# Fitting a nanobody to a universal stress protein

How can one binder suit a surface where oily side chains lie among charged ones? Nonpolar groups gain from being covered, while charges pay for losing their water unless they find a partner. This is the problem posed by a site of helices and loops on a universal stress protein from Desulfovibrio vulgaris.

Target sequence: MKLLVPYDGSPQSDKALDTAVHLAQGMGGAIVVVNVVPDLCLMSEEIPAGDCDAVSRALDMNGSVALHRAGEKLKGSGVEVETVMKSGRIVDSILDVAQERSIDCIVIGAHGRHKALRMLLGSVSSKVAELSSCNVLIVK

Starting nanobody (VHH): DVQLQESGGGLVQAGGSLRLSCAASGSSDEILVVGWWRQAPGKEREFVARILIGGFTSLADSVKGRFTISIDSAENTLALQMNRLKPEDTAVYYCFASGDVKYWGQGTQVTVSS

In silico complex, binder last:
């Protein structure tokens, strides 16, 4: 059994990671942890190139820190862990990793680090649950 | 699909203030940018302010120091606080949300009298 955890270091993604660890320990499963850095520079009409580069670098650094923290948190859990960093469209990248790694279940928090935007316009978790071909567990 | 609804427009005297709000409903694939554009009569739609994913903000030079963009988490709305309004701020103000797809509100009229 392979679980996929989209992770950005937020409290909700921590809850999702904790849930996935618990499930994997009970089943003898493995976990893939993914961070997706959105491709902001493709939105040139809305975002000047200089701004998108600076923001993209900040998001990349935040993602790297988050994945390192996830790896440290899972040390000693007895669960096999892989960390993956992707650049691109957030929902598509999560679904691509799920297919590429033959994921059995996506374990995802209800909302993440960018809570204000998602509260305004919905959440990545809802779209993943809608479009995923595998089971999705939304952790609240 | 996302639906955006602006409110808070109206008539105000020069030097006055208005607060615009934008409520969002529906579902989206991915939203990376939210913000405000405006269109004055006979002119092209122009950028006013935006918030990027990660919380980074930008404002047009013409409104810096006078306008503030924010997300009101209590009301779950995108807000534009407009202070020291000038007649040249007269326009229809559009809320927008953008990512894979662009979404626009219907617009709210702001009229600044001299």
């Amino acid at each position: 059994m392979k679980l996929l955890v989209p992770y950005d270091g937020s409290p909700q993604s921590d809850k999702a990671l904790d849930t996935a660890v618990h499930l994997a320990q009970g089943m003898g499963g493995a976990i893939v942890v993914v961070n997706v850095v959105p491709d902001l520079c493709l939105m040139s009409e809305e975002i000047p190139a200089g701004d998108c580069d600076a923001v993209s670098r900040a998001l990349d650094m935040n993602g790297s820190v988050a994945l390192h923290r996830a790896g440290e948190k899972l040390k000693g859990s007895g669960v096999e862990v892989e960390t993956v960093m992707k650049s691109g469209r957030i929902v598509d990248s999560i679904l691509d990793v799920a297919q590429e790694r033959s994921i059995d279940c996506i374990v995802i928090g209800a909302h993440g680090r960018h809570k204000a935007l998602r509260m305004l316009l919905g959440s990545v978790s809802s779209k993943v649950a809608e479009l995923s071909s595998c089971n999705v567990l939304i952790v609240k | 699909d996302v639906q955006l609804q602006e409110s808070g427009g109206g008539l105000v005297q020069a030097g006055g203030s208005l607060r615009l709000s934008c409520a969002a409903s529906g579902s989206s694939d991915e939203i990376l940018v939210v913000g405000w554009w405006r269109q004055a009569p006979g002119k092209e739609r122009e950028f006013v302010a935006r918030i990027l994913i990660g919380g980074f903000t930008s404002l047009a030079d013409s409104v810096k120091g006078r306008f503030t963009i924010s997300i009101d988490s209590a009301e779950n709305t995108l807000a534009l606080q407009m202070n020291r309004l000038k007649p040249e701020d007269t326009a229809v103000y559009y809320c927008f949300a953008s990512g894979d797809v662009k979404y626009w509100g219907q617009g709210t009229q702001v009229t600044v009298s001299s």

Residues are numbered sequentially along each chain, without an antibody numbering scheme. All structures here are computed, and each change's effect is inferred from prediction rather than measured. Every step modifies the running best, initially the starting nanobody, and is compared with it.

## Step 1: L52F and S98R

Q: What happens when L52F in CDR2 is combined with S98R in CDR3?

A: The design ranks higher and becomes the running best. Leu52 touches only target Ile47, whereas Phe52 also reaches Val55. Ser98 hydrogen-bonds to target Glu46; Arg98 forms a salt bridge with it, bonds to the Met43 backbone and rests against Ser44. Wider nonpolar coverage and charge pairing are both plausible benefits, but their shares cannot be separated.

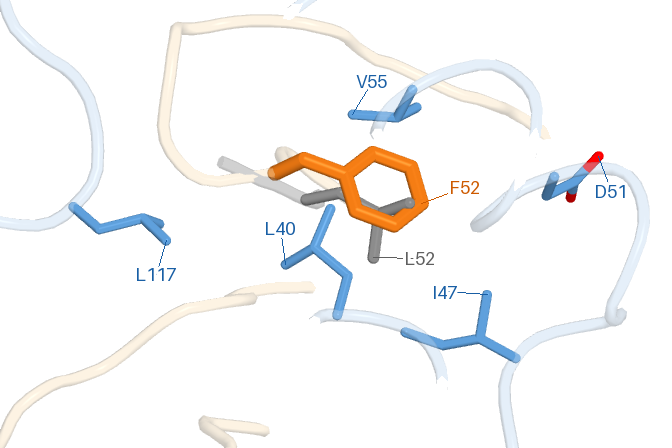
L52F near target Leu40, Ile47 and Val55, with the old side chain gray, the new one orange and target residues blue. Each close-up shows one of several predicted models, with close polar atoms joined by dashes; the text follows the consensus of the predictions, so the two can differ.

## Step 2: S27D

Q: How does S27D in CDR1 fare?

A: It ranks about level, and Ser27 stays. Neither serine nor aspartate makes steady contact with the target, so the added charge presumably has little to act on.

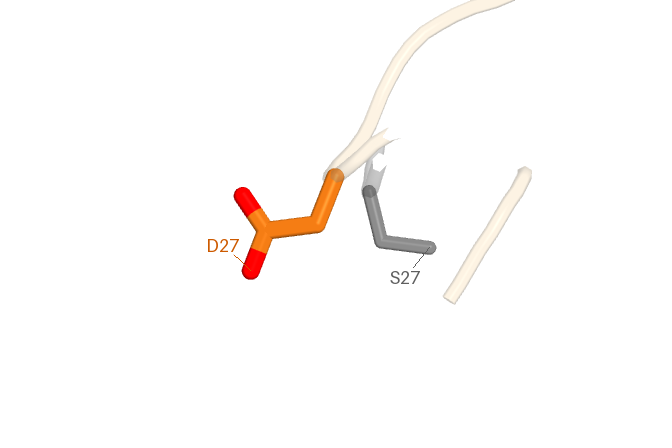
S27D, with no target residue close enough to be drawn.

## Step 3: F52I

Q: What does F52I do in CDR2?

A: The variant is predicted to bind more weakly. Ile52 keeps phenylalanine's contacts with target Ile47 and Val55 and adds Leu40. Elsewhere, however, binder Trp37 leaves target Glu46, Arg50 leaves Ile47, and Arg98 loses its backbone bond to Met43. The branched side chain may support the surrounding interface less well than the flat ring.

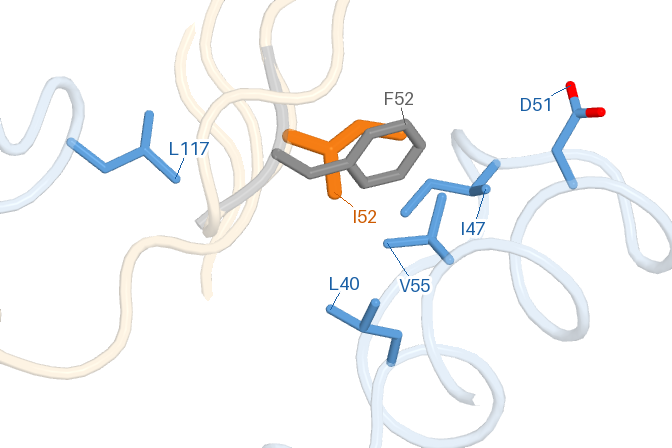
F52I beside target Leu40, Ile47 and Val55.

## Step 4: I31A and L32M

Q: What follows from the CDR1 changes I31A and L32M?

A: They come out behind in the prediction. Ala31 still meets target Leu121, and Met32 keeps leucine's partners, Pro38, Leu40 and Met43. The contacts do not explain the drop, though alanine's smaller surface or methionine's flexibility could contribute.

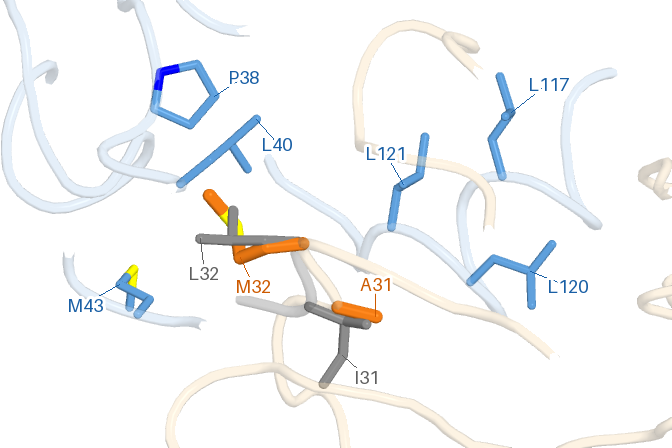
L32M and I31A with target Pro38, Leu40, Met43 and Leu121.

## Step 5: F56D and D100N

Q: How does the design respond to F56D in CDR2 with D100N in CDR3?

A: It ranks lower, and the model cannot place it reliably. In the running best, Phe56 covers target Val55, Ala58 and Leu59, while Asp100 pairs with target Arg89. Bringing a charge to a nonpolar patch and removing one from a salt bridge could each be costly.

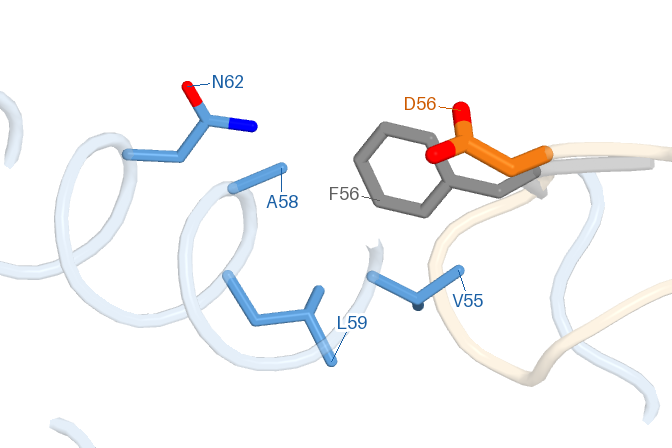
F56D near target Val55, Ala58 and Leu59.

## Step 6: D29N and S58R

Q: What is the effect of D29N in CDR1 with S58R in CDR2?

A: Predicted binding is tighter, and both changes are carried forward. Asp29 pairs with target Lys127 in the starting design but has no steady partner by now; Asn29 only grazes Leu121, Gly122 and Lys127. Ser58 scarcely reaches target Asp51, whereas Arg58 lies against it in a salt bridge. That bridge is a plausible explanation, although neither change is tested alone.

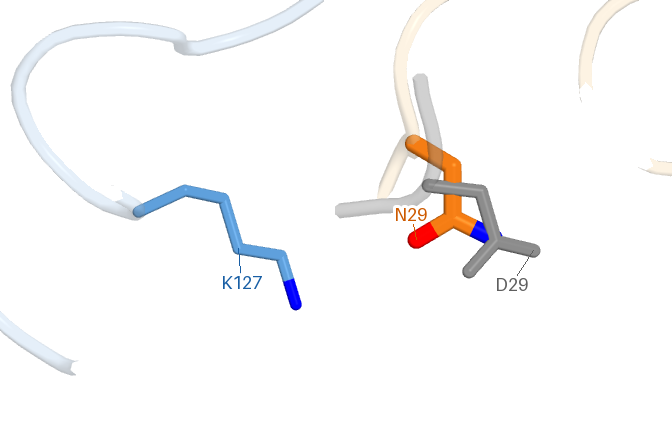
D29N near target Lys127.

## Step 7: E30W and F52E

Q: Where do E30W in CDR1 and F52E in CDR2 leave the design?

A: It falls far behind in the prediction, with no dependable binding position. Glu30 in the running best hydrogen-bonds to the backbone of target Ile90 and Val91, and Phe52 now touches Leu40 as well as Ile47 and Val55. Tryptophan may disrupt the first arrangement, and glutamate probably suits the oily second one poorly.

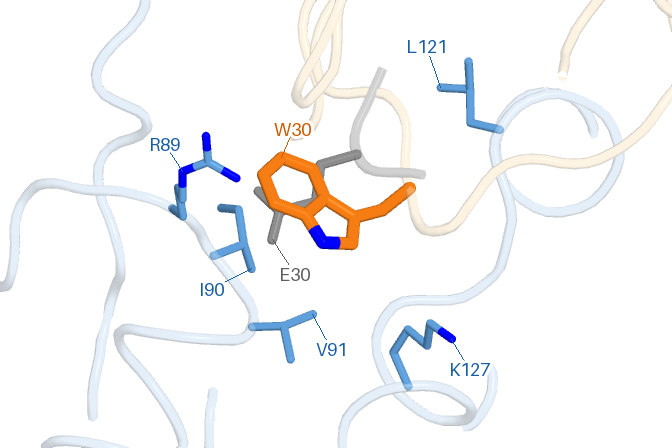
E30W with target Arg89, Ile90 and Val91.

## Step 8: R50H

Q: What does the prediction make of R50H in CDR2?

A: The design ranks lower. Arg50 bonds to the backbone of target Glu46, lies along Ile47 and pairs with Asp51. His50 retains only a faint contact with Glu46. Shorter and mostly neutral, histidine apparently cannot span these partners.

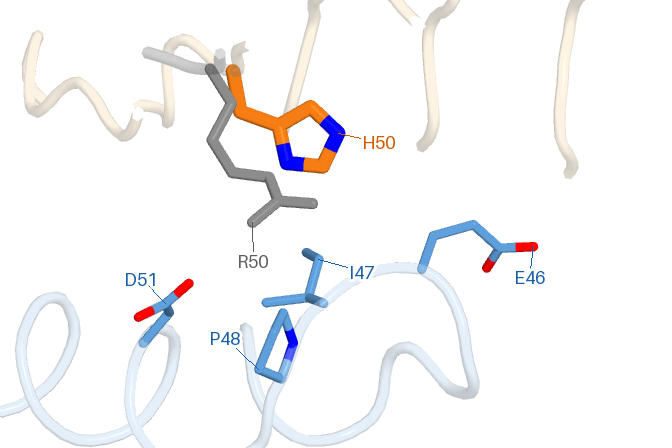
R50H among target Glu46, Ile47, Pro48 and Asp51.

## Step 9: F52H and R58S

Q: What happens with F52H and R58S together in CDR2?

A: The pair ranks far lower, and its placement on the target is uncertain. A polar ring replaces the phenylalanine covering target Leu40, Ile47 and Val55, while serine removes the charge that pairs with Asp51. Either loss, or both, could account for the result.

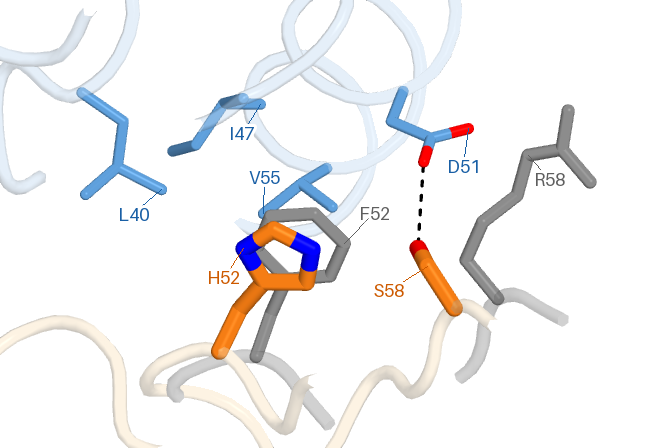
F52H and R58S near target Leu40, Ile47, Asp51 and Val55.

## Step 10: F56Q

Q: How does F56Q in CDR2 compare?

A: Weaker binding is predicted. Gln56 holds on to target Val55 but gives up phenylalanine's contacts with Ala58 and Leu59, suggesting that a slim, polar side chain covers this helix poorly. Elsewhere, binder Arg50 loses its bridge to target Asp51, and binder Glu30 approaches the like-charged target Asp92.

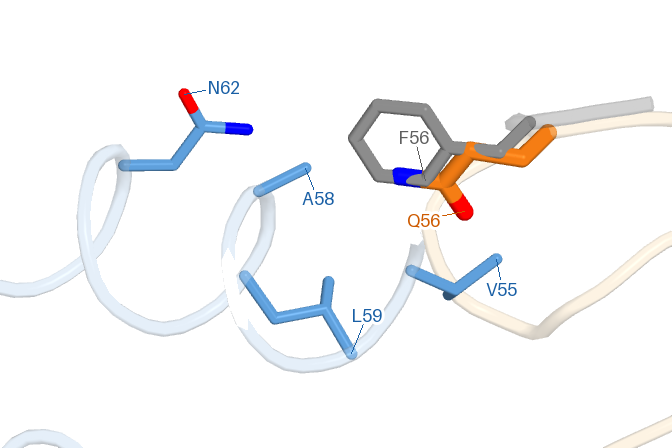
F56Q beside target Val55, Ala58 and Leu59.

## Step 11: I51Y and F56W

Q: What comes of the CDR2 changes I51Y and F56W?

A: The prediction puts them behind. Binder Ile51 has no steady target contact, and Tyr51 merely brushes target Ala116 and Leu117. Trp56 covers Val55, Ala58 and Leu59, as phenylalanine does. The contacts offer no clear cause; either larger side chain might strain the loop.

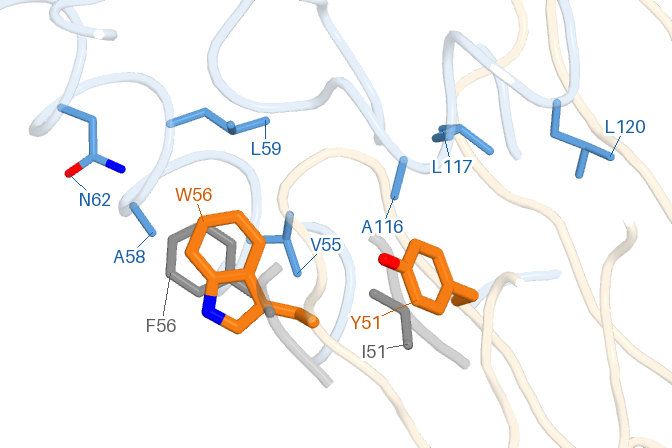
F56W and I51Y with target Val55, Ala58, Leu59, Ala116 and Leu117.

## Step 12: V34M and K102R

Q: How do V34M in CDR1 and K102R in CDR3 perform?

A: The ranking is essentially unchanged, so neither is kept. Met34 touches target Leu120 just as valine does. Arg102 preserves lysine's salt bridge to target Glu46 and adds one to Glu45. Both changes conserve the local chemistry, which may explain the tie.

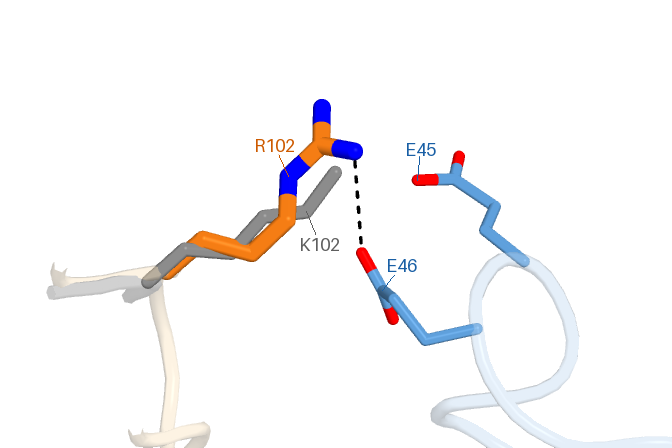
K102R beside target Glu45 and Glu46.

## Step 13: F96H

Q: What does F96H do in CDR3?

A: It comes out ahead in the prediction and joins the running best. Phe96 simply leans on target Glu46; His96 keeps that contact and adds a hydrogen bond. A polar ring is probably a better neighbor for a carboxylate. Binder Arg98 also gains a bridge to target Glu45, though it loses its Met43 backbone bond and Ser44 contact, and binder Arg50 loses its bridge to Asp51.

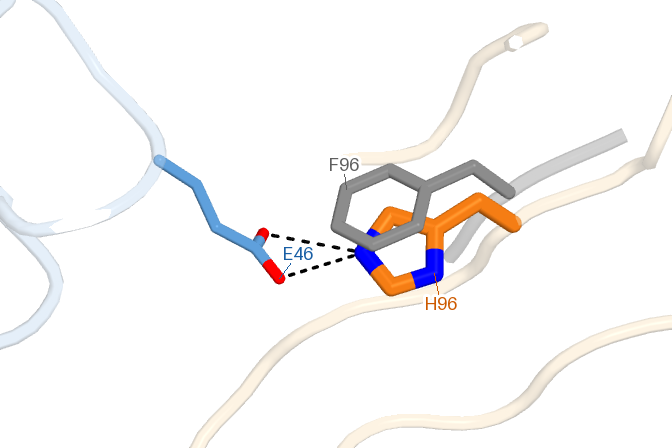
F96H next to target Glu46.

## Step 14: L32Q and D100S

Q: What results from L32Q in CDR1 with D100S in CDR3?

A: The design is predicted to bind much more weakly. Gln32 keeps leucine's contacts with target Leu40 and Met43 but loses Pro38. Ser100 hardly reaches target Arg89, aspartate's salt-bridge partner, which pairs with binder Glu30 instead. Poorer nonpolar coverage and the lost bridge may both contribute.

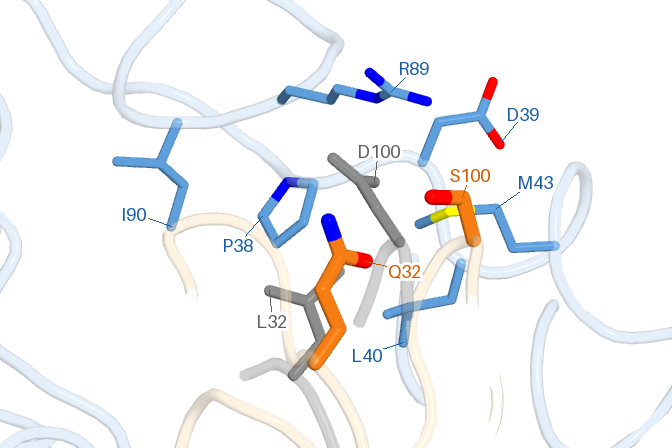
L32Q and D100S with target Pro38, Leu40, Met43 and Arg89.

## Step 15: G54I

Q: How does the design fare with G54I in CDR2?

A: It ranks much lower. Gly54 lightly touches target Leu59, while Ile54 settles against both Val55 and Leu59. Binder Phe56, however, loses target Ala58 and Leu59. The new bulk appears to displace its neighbor, and the loop may also need glycine's backbone freedom.

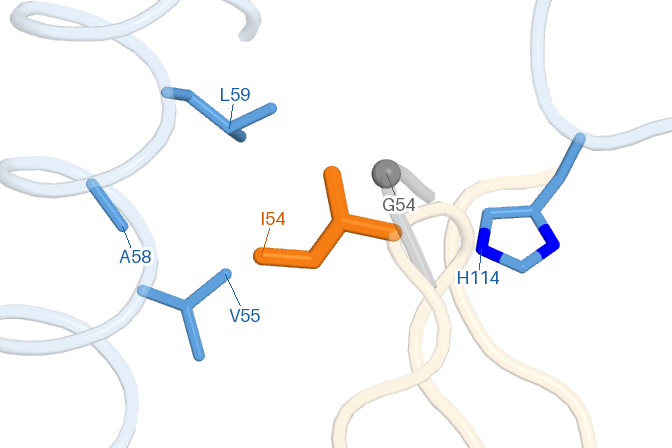
G54I near target Val55, Ala58 and Leu59.

## Step 16: E30L and I53M

Q: What is the outcome of E30L in CDR1 with I53M in CDR2?

A: Together they are predicted to bind more weakly. Leu30 still touches target Ile90 and reaches Val124, but lacks glutamate's Arg89 contact and its hydrogen bond to the Ile90 backbone. Position 53 trades target Leu121 for Ile90. The missing bond may matter, but the two effects are entangled.

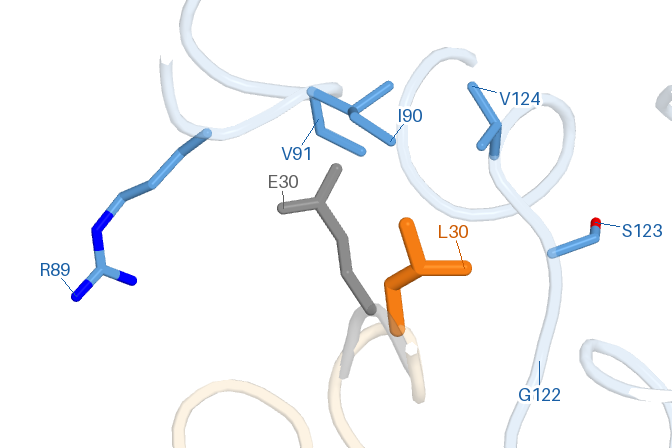
E30L among target Arg89, Ile90, Val91 and Val124.

## Step 17: L32D

Q: What happens with L32D in CDR1?

A: The variant ranks lower. Of leucine's partners, target Pro38, Leu40 and Met43, Asp32 keeps only Leu40. This single change suggests that a short, charged side chain is a poor match for the nonpolar cluster.

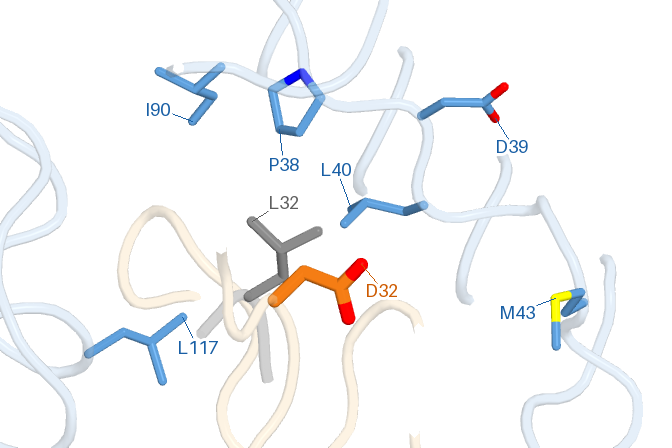
L32D beside target Pro38, Leu40 and Met43.

## Step 18: I31V and F52Y

Q: How do I31V in CDR1 and F52Y in CDR2 compare with the running best?

A: They come out behind in the prediction. Ile31 touches target Leu120 at this stage, whereas Val31 meets Leu121. Tyr52 retains phenylalanine's nonpolar partners and adds a hydrogen bond to target Asp51. Elsewhere, binder Arg50 regains its Asp51 bridge, but Trp37 loses target Glu46 and Ile53 loses Leu121. Disturbed packing may outweigh the new bonds, and either change could be responsible.

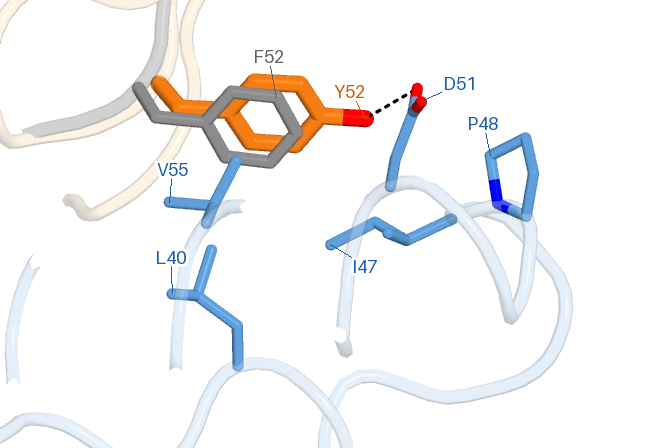
F52Y with target Leu40, Ile47, Asp51 and Val55.

## The overall best

The design from step 13, carrying D29N, L52F, S58R, F96H and S98R, ranks far higher than the start. Its predicted interface is moderately confident, and whether it really binds is unknown.

Final nanobody: DVQLQESGGGLVQAGGSLRLSCAASGSSNEILVVGWWRQAPGKEREFVARIFIGGFTRLADSVKGRFTISIDSAENTLALQMNRLKPEDTAVYYCHARGDVKYWGQGTQVTVSS

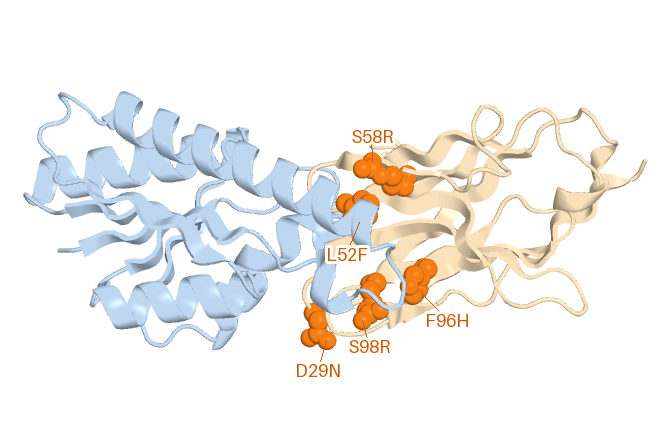
The final complex, with the target pale blue, the binder pale orange and side chains that differ from the start as orange spheres.

## What this target wants from a binder

The predictions favor nonpolar side chains of the right shape on the oily patches: binder Leu32 against target Pro38, Leu40 and Met43; Phe52 over Leu40, Ile47 and Val55; and Phe56 along Val55, Ala58 and Leu59. Binder Ile31, Val34 and Ile53 cover target Leu120 and Leu121.

Around the target's acidic residues, they favor positive charges and hydrogen-bond donors. Binder Arg98 and Lys102 pair with target Glu45 and Glu46, His96 bonds to Glu46, Arg50 reaches its backbone, and Arg58 pairs with Asp51. Near target Arg89 and Ile90, the favored designs keep binder Asp100 and Glu30, although those two are only ever replaced alongside other changes.

The predictions argue against bulk at binder position 54, shortening Arg50 to histidine, and polar or charged replacements at 32, 52 and 56. Extra contacts alone are not enough, since they can come at the expense of neighboring residues' fit.